The target was a DNA-binding transcriptional regulator of the MarR family, from Hyphomicrobiales. Its site was a helical surface mixing nonpolar, polar and positively charged side chains.

Target sequence: MRVYTRIMDMDTCICTGLRQAAFDITEIYDSYLEPSGLKITMFRVLRRLSSAEQASITELAVIVGVDRSTLGRNLRVLERMNLVAFEEAEDARSRTIVLTALGRTTLAKATPLWVKAQTKMRSVLGEELKSVFVAMTKVKHAAEAQ

Starting design, a 78-residue minibinder: SEEEFLSELYAIAKEFGLSFDEAVEVLMAAASAMDKGGSASEILSAMMSVINNFDLSEEQKEEIRQAIIKLLEEHENQ

Co-folded model of the target and the binder:
């Protein structure tokens, strides 16, 4: 196991620091999800689709918060795993995406694992959790204002 | 194990018709209480605090409570 660099400080490039944190937290969640066969990027698609029951690709991209091309690649992986299916919309504007029975079963297995990861990270971040979400929201707003 | 408890809890939530998001809220409450070293009573209280806010009848809330108590008892003996 590699020893990570020292604690970030005020001289750290903000972009570099956030990208490293995103990589590290992704590995943590992927590790918790491993018994389900899902990575966090796939889990969040299934989770959002479960809440919506069905969605067009455009709707799901908005809900998940990724660009459409990234979502498309994720969906092809999920379709190959037989976790989602594409159904043709009557109006031909887009296809509707639904969970399969295996998708629902896989999500049910993954959800407790994700809850453990989420609880662990809430404990790790402790009192700073709210500040972290505030900071992430500020970055998102700055990006949108461009 | 905690994983088995959470899996069975998820199944209970779905049997009682909770939405996916509601089920996640209940699991998060349970997992948080367990992470803090909560007793079975404290874990139950955390979950019921969340469940009591759902759009359910008092009878449904009591049925869920009893199902959760049974689940907690089963896992105490392991």
């Amino acid at each position: 196991m590699r020893v990570y660099t020292r604690i970030m400080d005020m001289d750290t490039c903000i972009c570099t620091g956030l990208r490293q944190a995103a990589f590290d937290i992704t590995e943590i969640y992927d590790s918790y999800l491993e018994p389900s066969g899902l990575k966090i990027t796939m889990f969040r698609v299934l989770r959002r689709l479960s809440s919506a029951e069905q969605a067009s690709i455009t709707e799901l991209a908005v809900i998940v918060g990724v660009d459409r091309s990234t979502l498309g690649r994720n969906l092809r992986v999920l379709e190959r795993m037989n976790l989602v299916a594409f159904e043709e919309a009557e109006d031909a504007r887009s296809r509707t995406i639904v969970l399969t029975a295996l998708g629902r079963t896989t999500l049910a297995k993954a959800t407790p694992l994700w809850v453990k990861a989420q609880t662990k990270m809430r404990s790790v971040l402790g009192e700073e959790l709210k500040s972290v979400f505030v900071a992430m929201t500020k970055v998102k707003h700055a990006a949108e204002a461009q | 194990s905690e994983e088995e408890f959470l899996s069975e809890l998820y199944a209970i939530a779905k049997e009682f018709g909770l939405s996916f998001d509601e089920a996640v809220e209940v699991l998060m409450a349970a997992a948080s209480a367990m992470d803090k070293g909560g007793s079975a009573s404290e874990i139950l209280s955390a979950m019921m605090s969340v469940i009591n806010n759902f759009d359910l009848s008092e009878e449904q809330k009591e049925e869920i409570r009893q199902a959760i108590i049974k689940l907690l008892e089963e896992h105490e003996n392991q």

The binder met this site with its first two helices. All complexes were modeled, and every binding outcome is a prediction drawn from them, not a measurement.

## Variant 1: S32→E

Binder S32, in helix 2, only grazed target T119. With S32→E, computed binding was essentially unchanged, and the starting design was kept. The glutamate formed a salt bridge with target R122, but binder M28 lost that arginine, so the changes may have canceled.

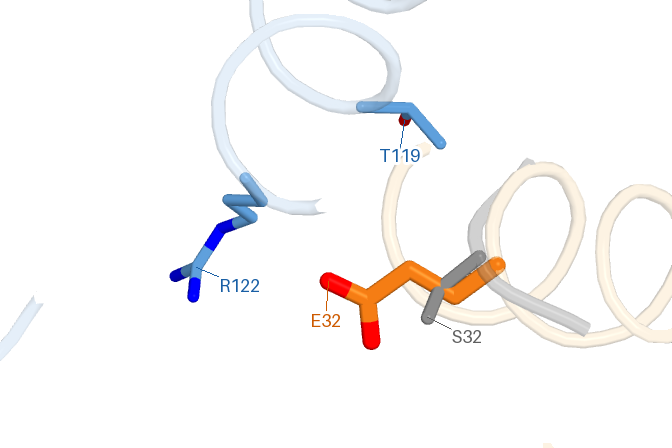
S32→E near target T119 and R122, with the old side chain gray, the new one orange and target residues blue. The close-ups each come from a single predicted structure, whose polar contacts are dashed; a bond that most other predictions lack is treated as absent in the text.

## Variant 2: E4→K/M28→L

Binder E4, in helix 1, had no steady target contact, while M28, in helix 2, lay against target V115, Q118 and R122. The pair ranked better and became the best design so far. K4 also stayed clear, whereas L28 kept methionine's partners and added target W114. That packing is a plausible cause, though neither mutation was tested alone.

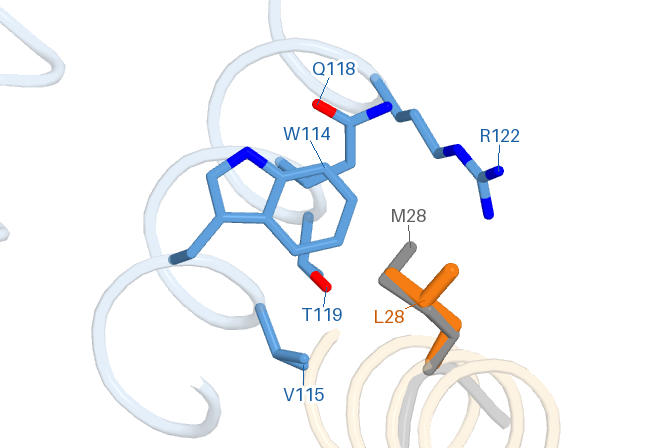
M28→L with target W114, V115, Q118 and R122.

## Variant 3: V24→Y

Binder V24 rested on target W114. Tyrosine here was predicted to weaken binding greatly. It reached target V115 and Q118 too, hydrogen-bonding to the latter, but despite further gains elsewhere, binder F20, D21 and L27 lost target S50, S51 and P112, respectively. The large ring probably pushed its neighbors out of place.

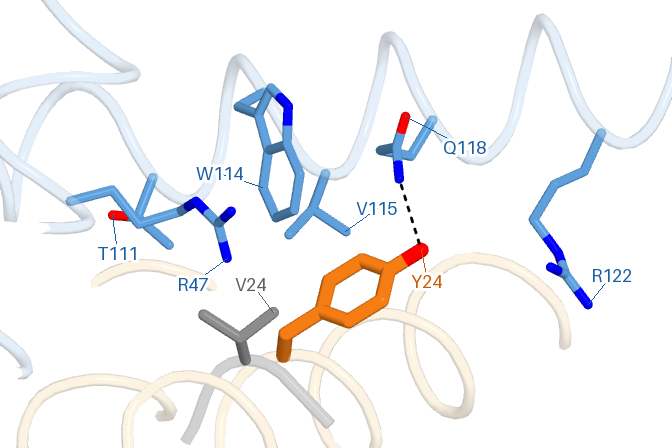
V24→Y with target W114, V115 and Q118.

## Variant 4: F20→N/L27→N

Binder F20 sat among target R47, S50, L107 and T111, and L27 covered P112 and V115. The double asparagine ranked far worse and could not be placed reliably on the target. Replacing two hydrophobic side chains with small amides likely removed too much packing.

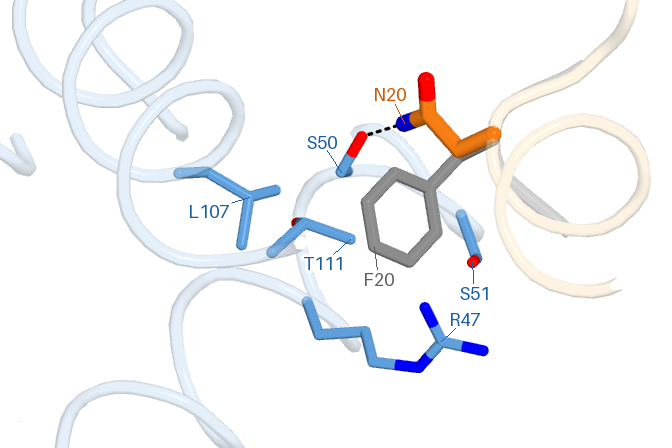
F20→N with target R47, S50, L107 and T111.

## Variant 5: L27→I/L28→V

Binder L27 touched target P112 and V115, and L28 spanned W114, V115, Q118 and R122. Computed binding fell sharply. I27 kept only V115, V28 hardly reached it, and the binder shifted, with F20 trading target S50 and L107 for F43 and W114. Both replacements branch close to the backbone and may lack leucine's fit.

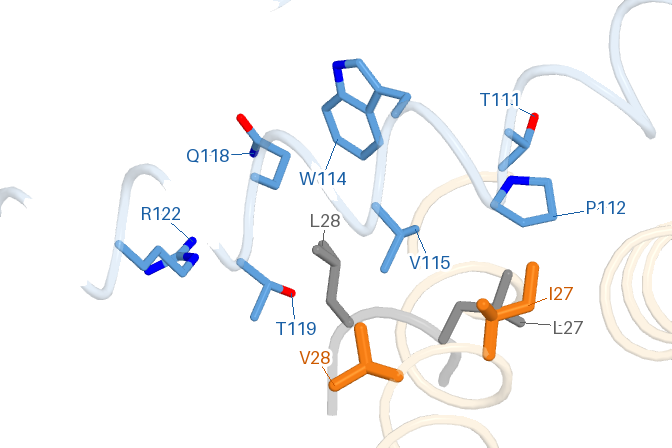
L27→I/L28→V with target P112, W114, V115, Q118 and R122.

## Variant 6: L28→M/A31→G

Binder L28 lay across target W114, V115, Q118 and R122, with A31 against T119. This variant was inferior by the score. M28 gained T119 but lost W114 and R122, G31 scarcely met T119, and binder D35 lost it. Thinner packing or glycine's tendency to loosen helices could be responsible.

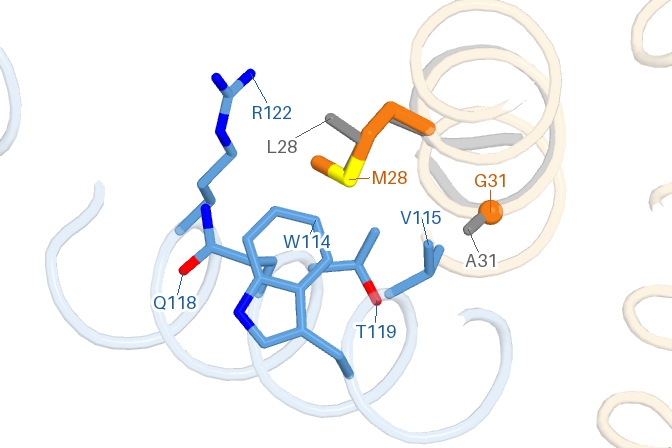
L28→M/A31→G with target W114, V115, Q118, T119 and R122.

## Variant 7: Y10→R

Binder Y10, in helix 1, leaned on target A108 and T111. Arginine in its place ranked far worse. It kept both partners, and binder D21 gained a salt bridge with target R47, while L27 lost target P112. These contacts do not readily explain so large a drop.

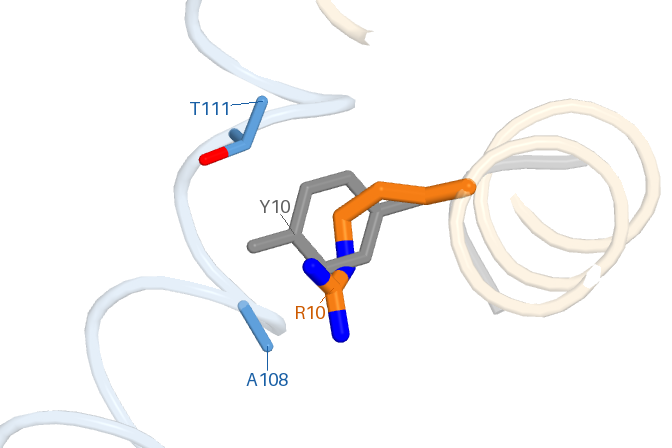
Y10→R with target A108 and T111.

## Variant 8: V24→L/L27→K

Binder V24 contacted target W114, and L27 contacted P112 and V115. Together the mutations were predicted to weaken binding severely, and the model found no dependable arrangement. Burying lysine's charge against proline and valine would be costly, though the larger residue at 24 may also have contributed.

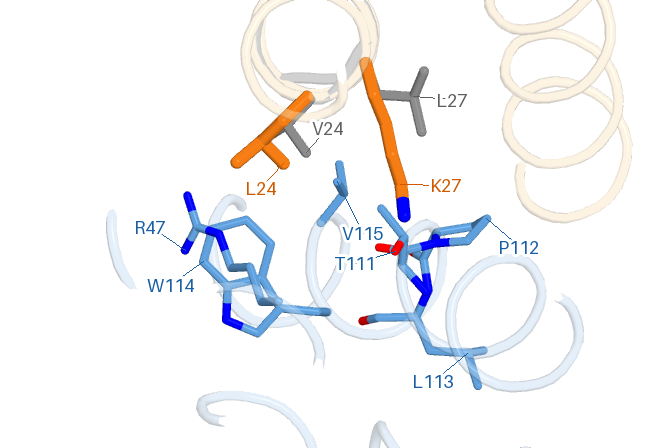
V24→L/L27→K laid onto the earlier design's pose, with target P112, W114 and V115.

## Variant 9: L28→T

Binder L28 packed against target W114, V115, Q118 and R122. Threonine sent computed binding far down. It merely brushed V115 and R122, and was probably too short and polar to cover this patch.

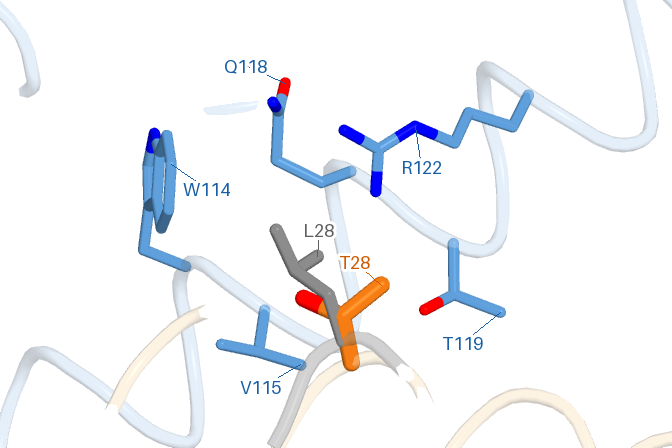
L28→T with target W114, V115, Q118 and R122.

## Variant 10: F20→Y

The ring of binder F20 nestled among target R47, S50, L107 and T111. Tyrosine was superior by the score and joined K4 and L28 in the best design so far. It kept those contacts and added a hydrogen bond to T111, suggesting that its hydroxyl suited this partly polar pocket.

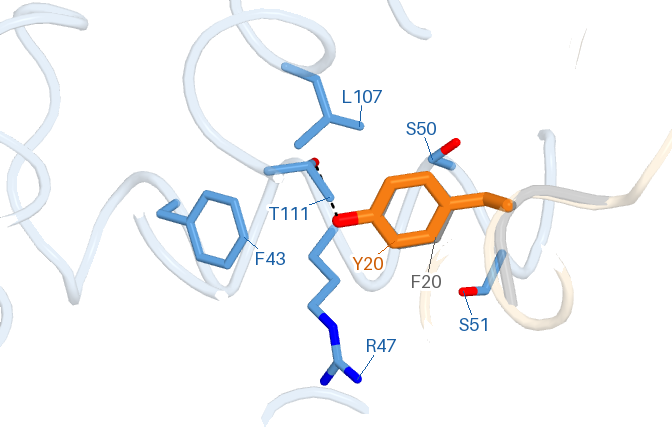
F20→Y with target R47, S50, L107 and T111.

## Variant 11: Y20→F/L28→M

Binder Y20 packed around target R47, S50, L107 and T111, hydrogen-bonding to the last, and L28 touched W114, V115, Q118 and R122. Restoring both starting residues ranked far worse. F20 lacked the hydrogen bond, and M28 missed W114 and R122. Both losses may have mattered.

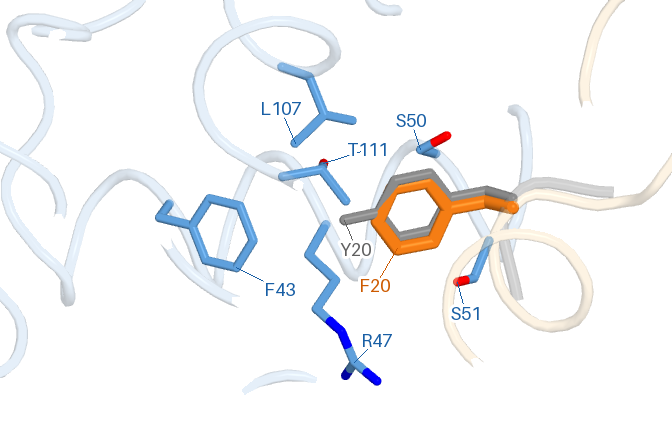
Y20→F with target R47, S50, L107 and T111.

## Variant 12: L6→E

Binder L6, in helix 1, lay against target P112 and K116. Glutamate was far inferior by the score, and the binder's position became uncertain. A carboxylate could in principle pair with the lysine, but probably made a poor cover for the proline ring.

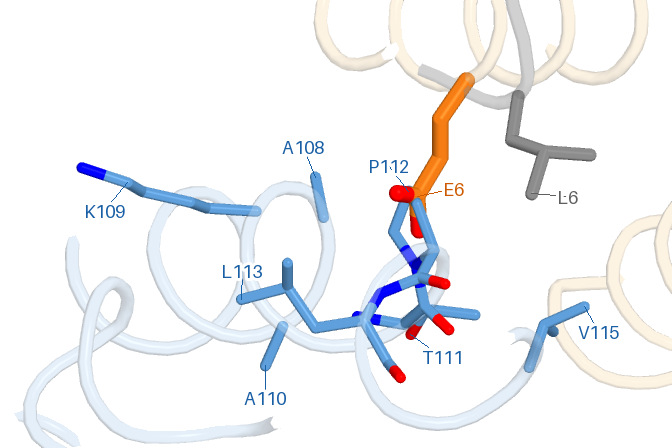
L6→E laid onto the earlier design's pose, with target P112, L113 and V115.

## Variant 13: A31→F

Binder A31 touched target T119. Computed binding dropped steeply with phenylalanine, even though the ring added target V115 and K116, and binder E3 also met K116. The contacts do not explain the result; crowding where the helices approach closely is one possibility.

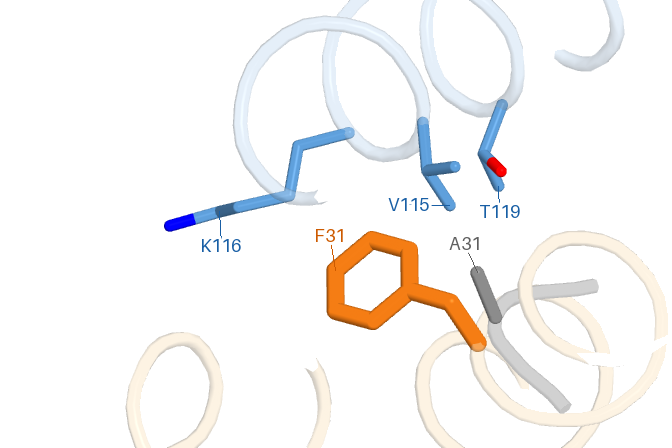
A31→F with target V115, K116 and T119.

## Variant 14: L6→I

Binder L6 bridged target P112 and K116. Its isomer isoleucine ranked worse. I6 kept only P112, which binder L27 lost, so side-chain shape seemed to matter as well as hydrophobicity.

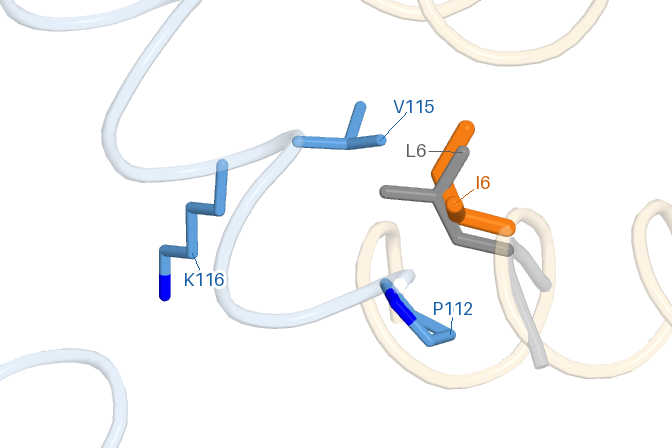
L6→I with target P112, V115 and K116.

## Variant 15: L6→H

This mutation again replaced the binder leucine that met target P112 and K116. Histidine was predicted to weaken binding greatly. It retained only P112, and binder E3, Y10 and L27 lost target L113, T111 and P112, respectively. A flat, polar ring apparently seated helix 1 poorly.

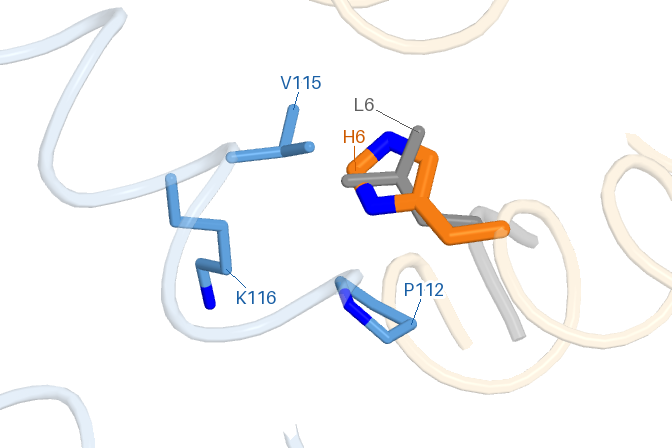
L6→H with target P112, V115 and K116.

## Variant 16: E3→K/Y10→R

Binder E3 touched target L113, and Y10 touched A108 and T111. The variant ranked far worse, with no trustworthy placement on the target. Added positive charge near target K116 may have hurt, but Y10→R alone had already caused a large drop, leaving the role of E3→K unclear.

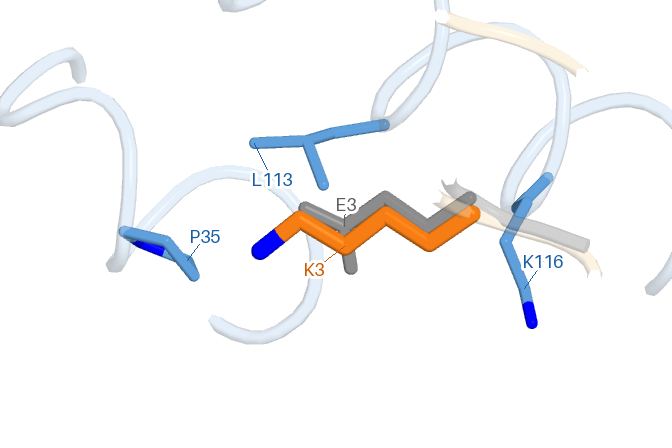
E3→K with target L113 and K116.

## Final design

The overall best was variant 10, carrying E4→K/F20→Y/M28→L. It ranked far better than the start, and its interface was modeled with confidence.

Final sequence: SEEKFLSELYAIAKEFGLSYDEAVEVLLAAASAMDKGGSASEILSAMMSVINNFDLSEEQKEEIRQAIIKLLEEHENQ

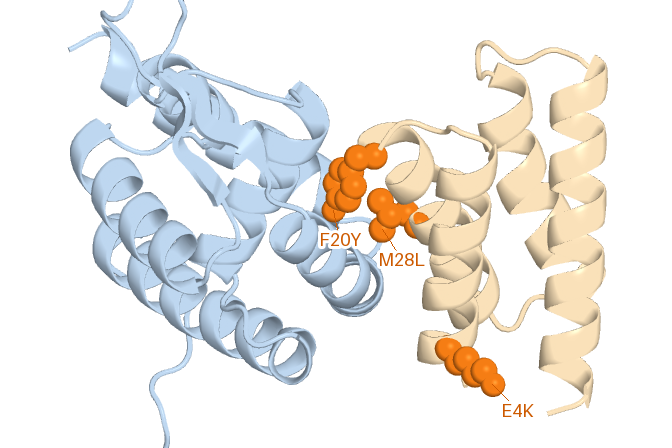
The final complex, with the target pale blue, the binder pale orange and side chains that differ from the start as orange spheres.

## What the target wants

The predictions favored a closely fitted, largely hydrophobic face. On binder helix 2, that meant tyrosine at 20, packing among target R47, S50 and L107 and hydrogen-bonding to T111, and leucine at 28, spanning target W114, V115, Q118 and R122. They also favored compact residues at binder 24 and 31, with valine on target W114 and alanine on T119. Leucine at binder 27 covered target P112 and V115, although it was only ever changed alongside another mutation.

On binder helix 1, the predictions favored leucine at 6, against target P112 and K116, and tyrosine over arginine at 10, against A108 and T111. They argued against aromatic bulk at binder 24 or 31, short side chains at 28, and polar or charged replacements for the interface leucines. Extra contacts or salt bridges did not by themselves raise computed binding; the clearest single gain added a hydrogen bond while leaving the packing intact.